User: The target is a DUF1971 domain-containing protein from an uncultured Tateyamaria species.

Target sequence: MPATRSLPNGVEKYAESPLFAAGKVPESLQKSHSTKSGTYARLVVTAGQVQYFLVGESTRVATINVGDTFVILPMEKHFVQVTDDAEFYLEFCR

Starting minibinder: NFIGSLTPENLSVRVTLEHFAEMMDAVADRESEEYRHLKRLLEELKRRGSPAYPDLEAIFDYFAQ

Predicted starting complex, target first:
């Protein structure tokens, strides 16, 4: 698993995604995908669990629980899988 | 088609942010007419200073990869 991640100084939320629920998570989030250069995101879990898969030489996995947030780094290739009761949204930061 | 009928004036009435994410998920092909229409729509909303623009831009950028 990657080390603990935080937003750089001066990087602030500028937008939010809608709430995604299990069964309605867009397919592109469940396939290898990335934010563009300069854009961070915070993954916020409001129900269930979300697994974040960091794609690289080997795939690393983080489990994100309710009350946790997880920083997605710019250009980081990833996908997510969720439990049947999961709800989450993204906070986009730059 | 439906995407082609969207305008800066009707977007907020016809499309929720969730629906916009679904559309972007479905039309990820950057060479499609649907993609270009949505991009032009976003550029116009930006020019107008629409309060809806930041969320729509973020969704567009995230899904158009």
């Amino acid at each position: 698993m990657p080390a603990t991640r935080s937003l750089p100084n001066g990087v602030e939320k500028y937008a939010e995604s809608p709430l995604f629920a299990a069964g309605k998570v867009p397919e592109s989030l469940q396939k290898s995908h990335s934010t563009k250069s300069g854009t961070y995101a915070r993954l916020v879990v409001t129900a269930g669990q979300v697994q974040y898969f960091l794609v690289g030489e080997s795939t690393r996995v983080a489990t994100i629980n309710v009350g946790d947030t997880f920083v997605i780094l710019p250009m980081e290739k990833h996908f997510v899988q969720v439990t049947d009761d999961a709800e989450f949204y993204l906070e986009f930061c730059r | 088609n439906f995407i082609g009928s969207l305008t800066p004036e009707n977007l907020s009435v016809r499309v929720t942010l969730e629906h916009f994410a679904e559309m972007m998920d479905a039309v990820a092909d950057r060479e499609s007419e649907e993609y270009r229409h949505l991009k032009r729509l976003l550029e116009e909303l930006k020019r107008r200073g629409s309060p809806a623009y930041p969320d729509l831009e973020a969704i567009f950028d995230y899904f158009a990869q």

Where does the binder sit?

Model: It covers a site formed by target strands carrying Tyr14, His78, Leu90, Phe92 and Arg94, a short helix spanning Glu27 to Leu29, and nearby loops. All structures and binding effects here are computed, and would take experiments to confirm.

User: Each trial modifies the reference, the best binder so far. What does the replacement Met24Phe do?

Model: Met24, in the binder's first helix, has no stable target contact. With phenylalanine, predicted affinity rises sharply, and this becomes the reference. The ring rests against target Pro26, Leu29 and Phe92, probably filling a hydrophobic patch. The pose also shifts, bringing binder Phe20 onto target Ser17, Pro18 and Phe20.

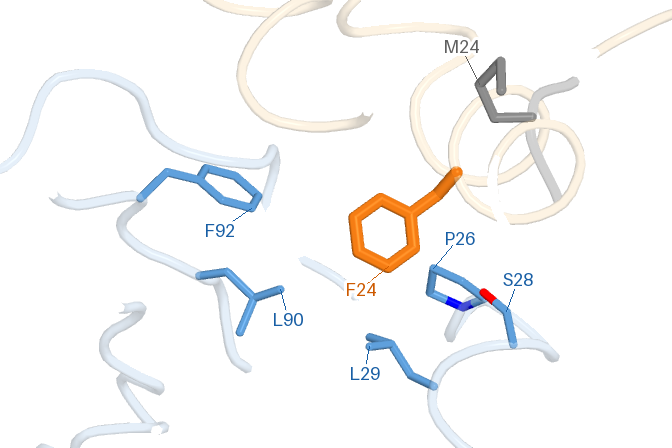
Met24Phe, with the old side chain gray, the new one orange, and target residues including Pro26, Leu29 and Phe92 blue. Each close-up shows one of several predicted models, with close polar atoms joined by dashes; the description keeps to bonds found in a majority of the models.

User: What about Ala58Ile, in the third helix?

Model: Ala58 lies against target Tyr14 and Phe92. The variant underperforms in silico. Isoleucine trades target Tyr14 for Ala15, and binder Glu57 loses its salt bridge to target Arg94, suggesting there is little room for bulk.

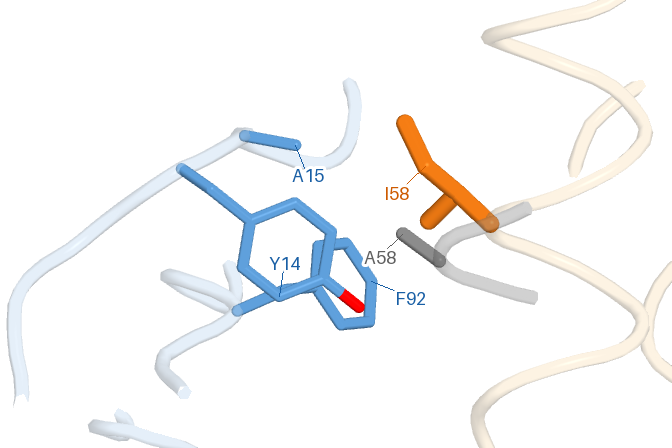
Ala58Ile beside target Tyr14, Ala15 and Phe92.

User: And Asp25Glu with Ala64Leu?

Model: Asp25, in the first helix, hydrogen-bonds to the backbone of target Glu27 and Ser28 and to the Ser28 side chain. Ala64, in the binder's tail, meets target Ser34. Predicted affinity falls. Both new residues keep these interactions, so the contacts offer no clear explanation.

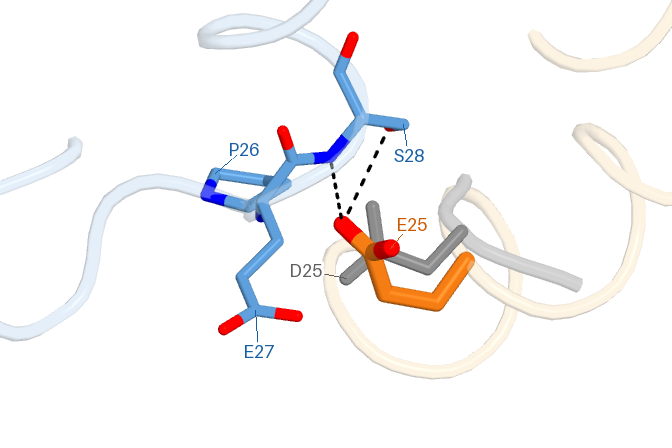
Asp25Glu near target Pro26, Glu27 and Ser28.

User: How do Asp55Tyr and Phe63Met fare?

Model: Asp55, in the third helix, grazes target Ala15 and Glu16, while Phe63, in the tail, contacts target Ser28 and His33. The pair is expected to enhance affinity and joins Phe24 in the reference. Tyr55 settles against target Ala15, Met63 keeps the same partners, and binder Phe24 additionally reaches target Phe20 and Leu90. Improved packing may be responsible, but neither replacement can be credited alone.

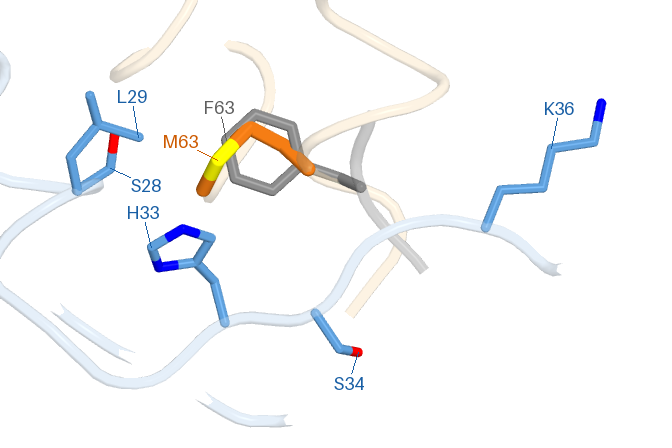
Phe63Met among target Ser28, Leu29, His33, Ser34 and Lys36.

User: What happens with Tyr62Trp and Gln65Val?

Model: Tyr62, in the third helix, occupies a target pocket lined by Leu29, His33, Thr35, Ala41, Ile72, Leu90 and Phe92, and hydrogen-bonds to His78. Binder Gln65 bonds to target Ser34. This design underperforms the new reference in silico. Trp62 bonds to target His33 instead of His78 and loses Leu29 and Leu90, while Val65 keeps one backbone bond. The larger ring may fit less well, though its effect is not isolated.

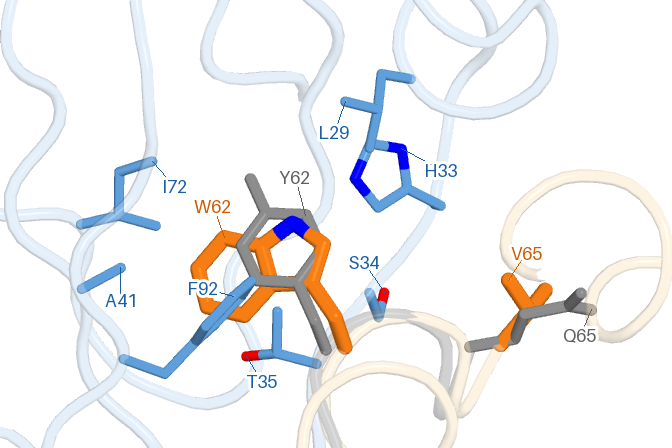
Tyr62Trp and Gln65Val with target residues including His33, Ser34 and Phe92.

User: Suppose Leu17Val is combined with Ala58Ile?

Model: Leu17, in the first helix, brushes target Glu16 and Pro18, and Ala58 meets target Tyr14 and Phe92. Predicted affinity falls steeply. Val17 contacts target Pro18 and Ile58 adds target Ala15, but binder Phe24 loses target Phe20, Leu90 and Phe92. Bulk at position 58 may disturb the neighboring packing.

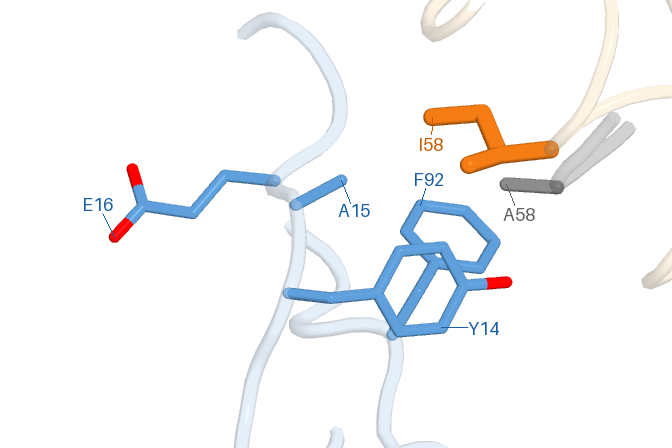
Ala58Ile with target Tyr14, Ala15, Glu16 and Phe92.

User: What of Phe24Arg with Asp25Tyr?

Model: Phe24 nestles among target Phe20, Pro26, Leu29, Leu90 and Phe92, and Asp25 bonds to the target's short helix. The pair is expected to reduce affinity greatly. Arg24 only hydrogen-bonds to target Ser28, and Tyr25 finds no lasting partner. Losing both the hydrophobic packing and the aspartate's bonds is the likely cause.

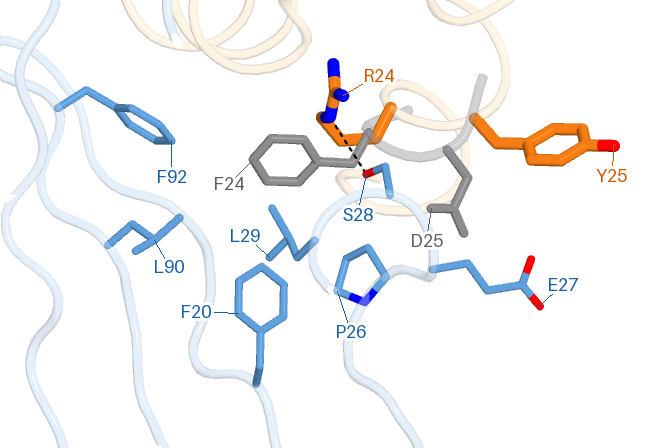
Phe24Arg and Asp25Tyr facing target residues including Pro26, Ser28, Leu29 and Phe92.

User: And Ala28His with Ala64Leu?

Model: Ala28, in the first helix, skims target Ser28. Ala64 bonds to the backbone of target Ser34 and touches Thr35 and Lys36. The design underperforms in silico. His28 leans on target Ser28 and Leu64 keeps its partners, but binder Gln65 loses its bond to the Ser34 backbone, perhaps reflecting a less settled tail.

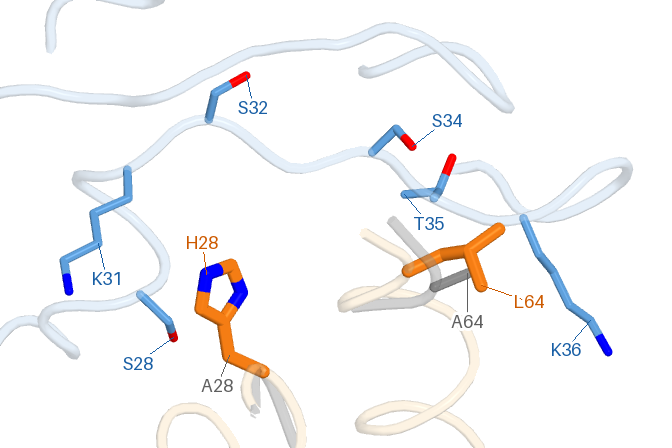
Ala64Leu and Ala28His near target residues including Ser28, Ser34 and Lys36.

User: How about Ala58Leu and Gln65Trp?

Model: Ala58 touches target Tyr14 and Phe92, and Gln65 bonds to target Ser34. There is a large fall in predicted affinity. Those contacts persist, but binder Asp61 loses its bond to target Tyr14, and binder Tyr62 loses target Ile72. Crowding at position 58 is plausible, though tryptophan may contribute.

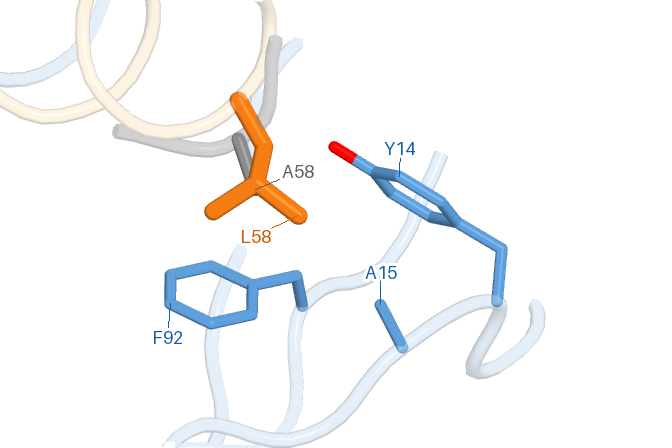
Ala58Leu beside target Tyr14, Ala15 and Phe92.

User: What does Asp25Asn do alone?

Model: Besides making its hydrogen bonds, Asp25 touches target Pro26 and Glu27. Predicted affinity is essentially unchanged, and the reference keeps aspartate. Asparagine preserves the bonds, suggesting that they matter more than the negative charge.

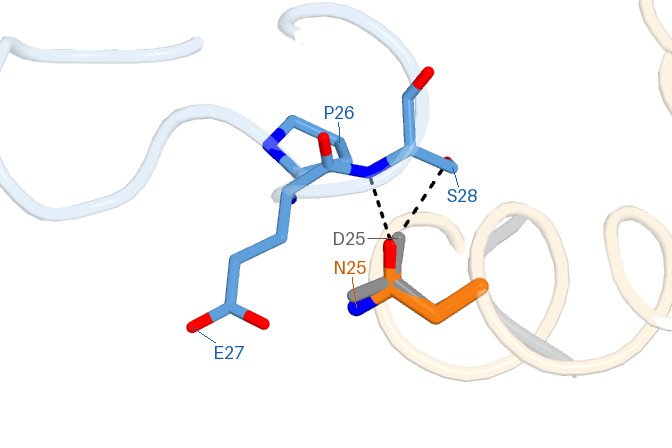
Asp25Asn next to target Pro26, Glu27 and Ser28.

User: And Asp25Trp with Asp61His?

Model: Asp25 bonds to the target's short helix. Asp61, in the binder's third helix, forms salt bridges with target Lys36 and Arg94 and a hydrogen bond with Tyr14. This variant underperforms badly in silico. Trp25 merely rests on target Glu27, while His61 stays beside target Lys36 and Thr39 without the bridges or the Tyr14 bond. Both polar losses probably count.

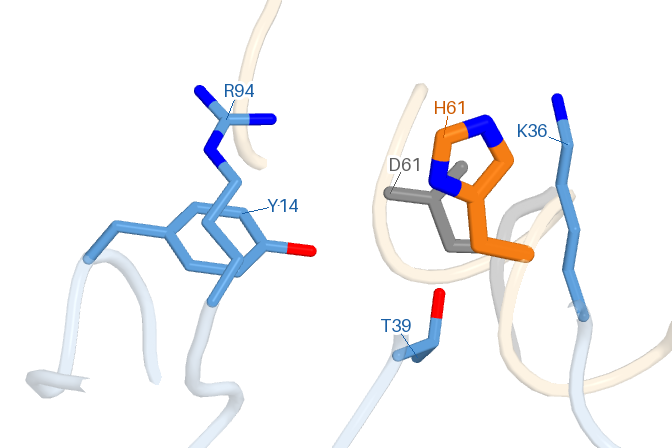
Asp61His among target Tyr14, Lys36, Thr39 and Arg94.

User: What comes of Asp25Tyr with Tyr55Leu?

Model: Asp25 bonds to target Glu27 and Ser28, and Tyr55 lies on target Ala15. Predicted affinity falls markedly. Both new side chains make only glancing contact, so lost hydrogen bonds and lost packing may share the blame.

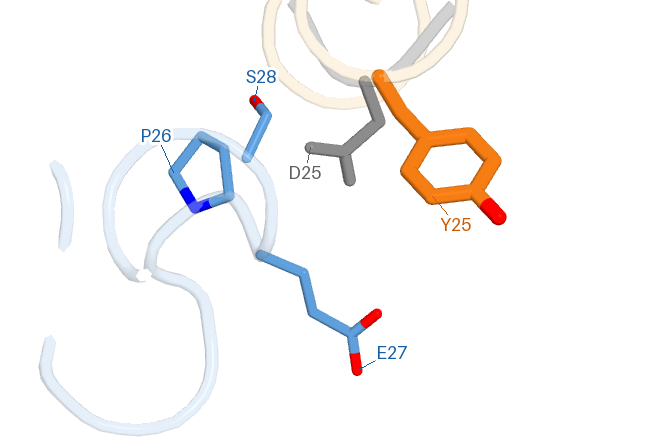
Asp25Tyr near target Pro26, Glu27 and Ser28.

User: And the trial of Leu17Val with Pro54Tyr?

Model: Leu17 lightly touches target Glu16 and Pro18, and Pro54, in the third helix, grazes target Tyr14 and Ala15. These replacements are expected to reduce affinity. Val17 meets target Pro18, and Tyr54 remains peripheral. The contacts leave the decline unexplained.

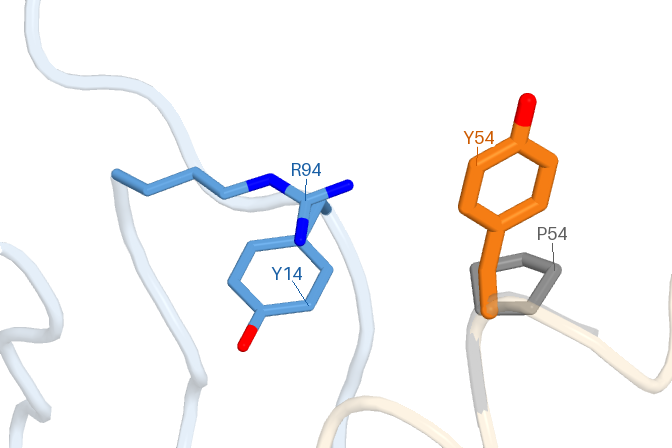
Pro54Tyr with target Tyr14 and Arg94.

User: What about Ala58Val and Tyr62Glu?

Model: Ala58 sits against target Tyr14 and Phe92, and Tyr62 fills the pocket by target His78. The design underperforms by a wide margin in silico. Val58 keeps alanine's partners. Glu62 bonds to target His33 and His78 but gives up much of the packing, suggesting that hydrogen bonds cannot substitute for the ring, although valine may also cost something.

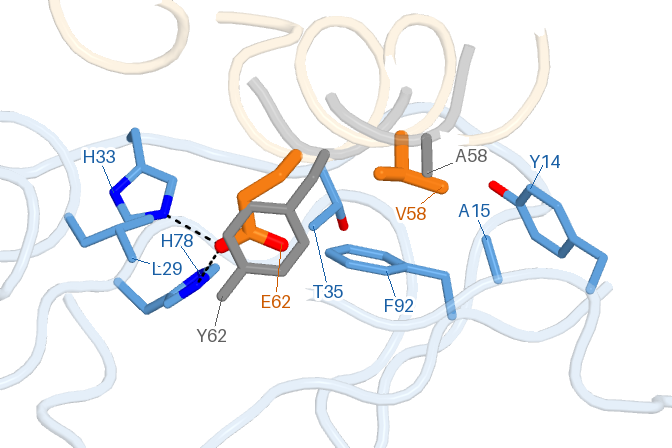
Tyr62Glu and Ala58Val with target residues including Tyr14, His33, His78 and Phe92.

User: How does His19Asn fare?

Model: His19, in the first helix, has no consistent target partner. Predicted affinity holds about level, and the reference stays. Asparagine makes no stable contact either, which probably explains the tolerance.

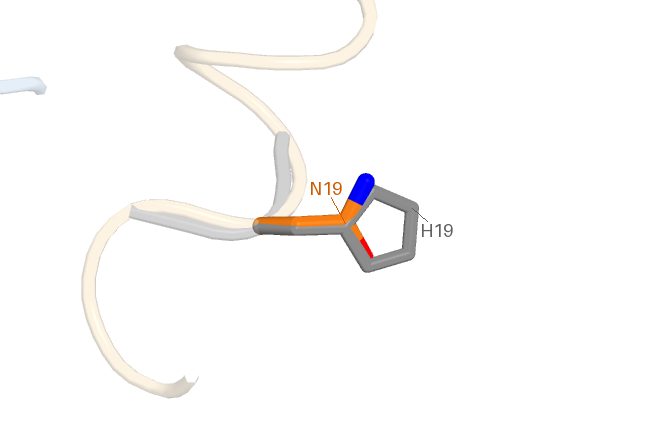
His19Asn, with no target residue near enough to draw.

User: And Phe20Asp on the binder?

Model: This first-helix ring covers target Ser17, Pro18 and Phe92. The replacement is expected to reduce affinity substantially. Aspartate retains only Pro18, and a short, charged side chain likely suits this largely nonpolar surface poorly.

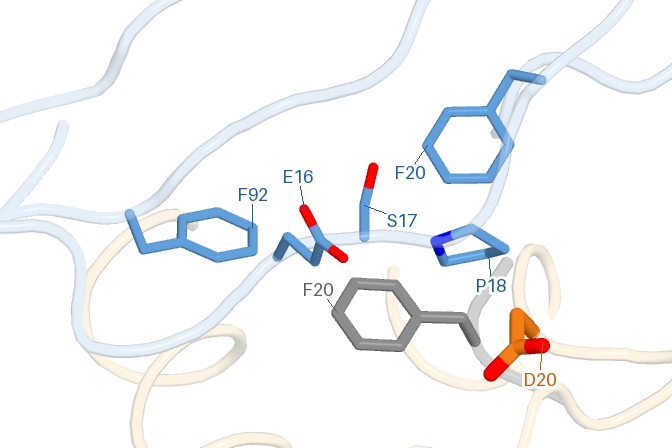
Binder Phe20Asp beside target Glu16, Ser17, Pro18, Phe20 and Phe92.

User: What do Asp25Ala and Glu57Val do?

Model: Asp25 bonds to the target's short helix, and Glu57, in the binder's third helix, pairs with target Arg94. Predicted affinity falls sharply. Both new residues hardly reach the target, and binder Asp61 also loses its bridge to Arg94. The missing polar interactions are the probable reason.

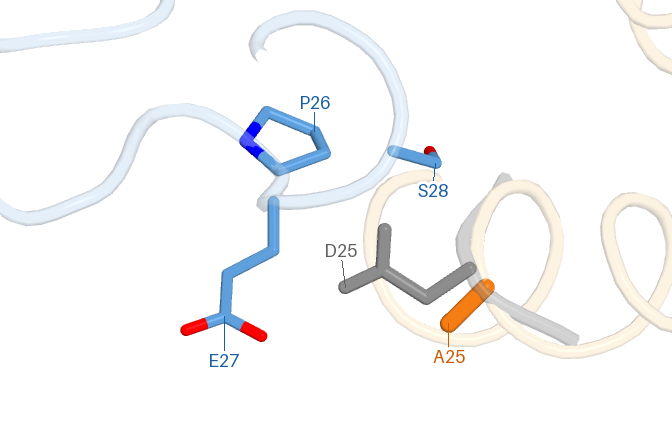
Asp25Ala facing target Pro26, Glu27 and Ser28.

User: And Asp25Phe with Tyr62Ile?

Model: Asp25 bonds to target Glu27 and Ser28, and Tyr62 to target His78 within the pocket. The pair underperforms severely in silico. No reliable binding arrangement emerges, so new contacts cannot be assigned. Removing both anchors may be why.

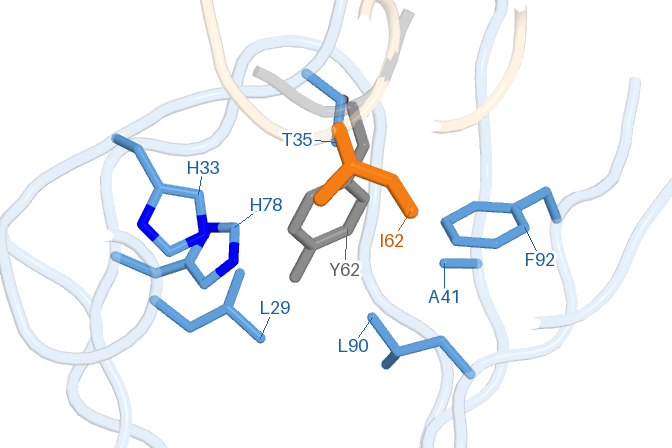
Tyr62Ile, overlaid on the reference pose, with target residues including Leu29, His78 and Phe92.

User: Which design is best overall?

Model: The one carrying Met24Phe, Asp55Tyr and Phe63Met far outperforms the start in silico, and its interface is predicted with confidence.

Its sequence: NFIGSLTPENLSVRVTLEHFAEMFDAVADRESEEYRHLKRLLEELKRRGSPAYPYLEAIFDYMAQ

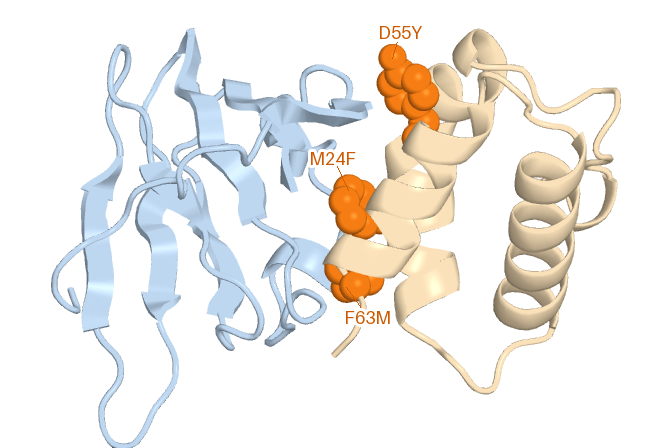
The whole complex, with the target pale blue, the binder pale orange and the side chains changed from the start as orange spheres.

User: What does this target want from a binder?

Model: The predictions favor aromatic rings around target Phe92: phenylalanine at binder positions 20 and 24, and tyrosine at 62, which both fills the pocket and bonds to target His78. They favor a short hydrogen-bond acceptor, aspartate or asparagine, at binder position 25, and a small alanine at 58. Acidic residues at 57 and 61, facing target Arg94 and Lys36, also appear useful, as does Tyr55 together with Met63, though that evidence comes from paired replacements. The best model holds its tail against target Ser34 through backbone bonds.

The predictions disfavor aspartate at binder position 20 and extra bulk at 58. Paired trials also argue against arginine at 24, aromatic residues or alanine at 25, leucine at 64, and giving up Tyr62.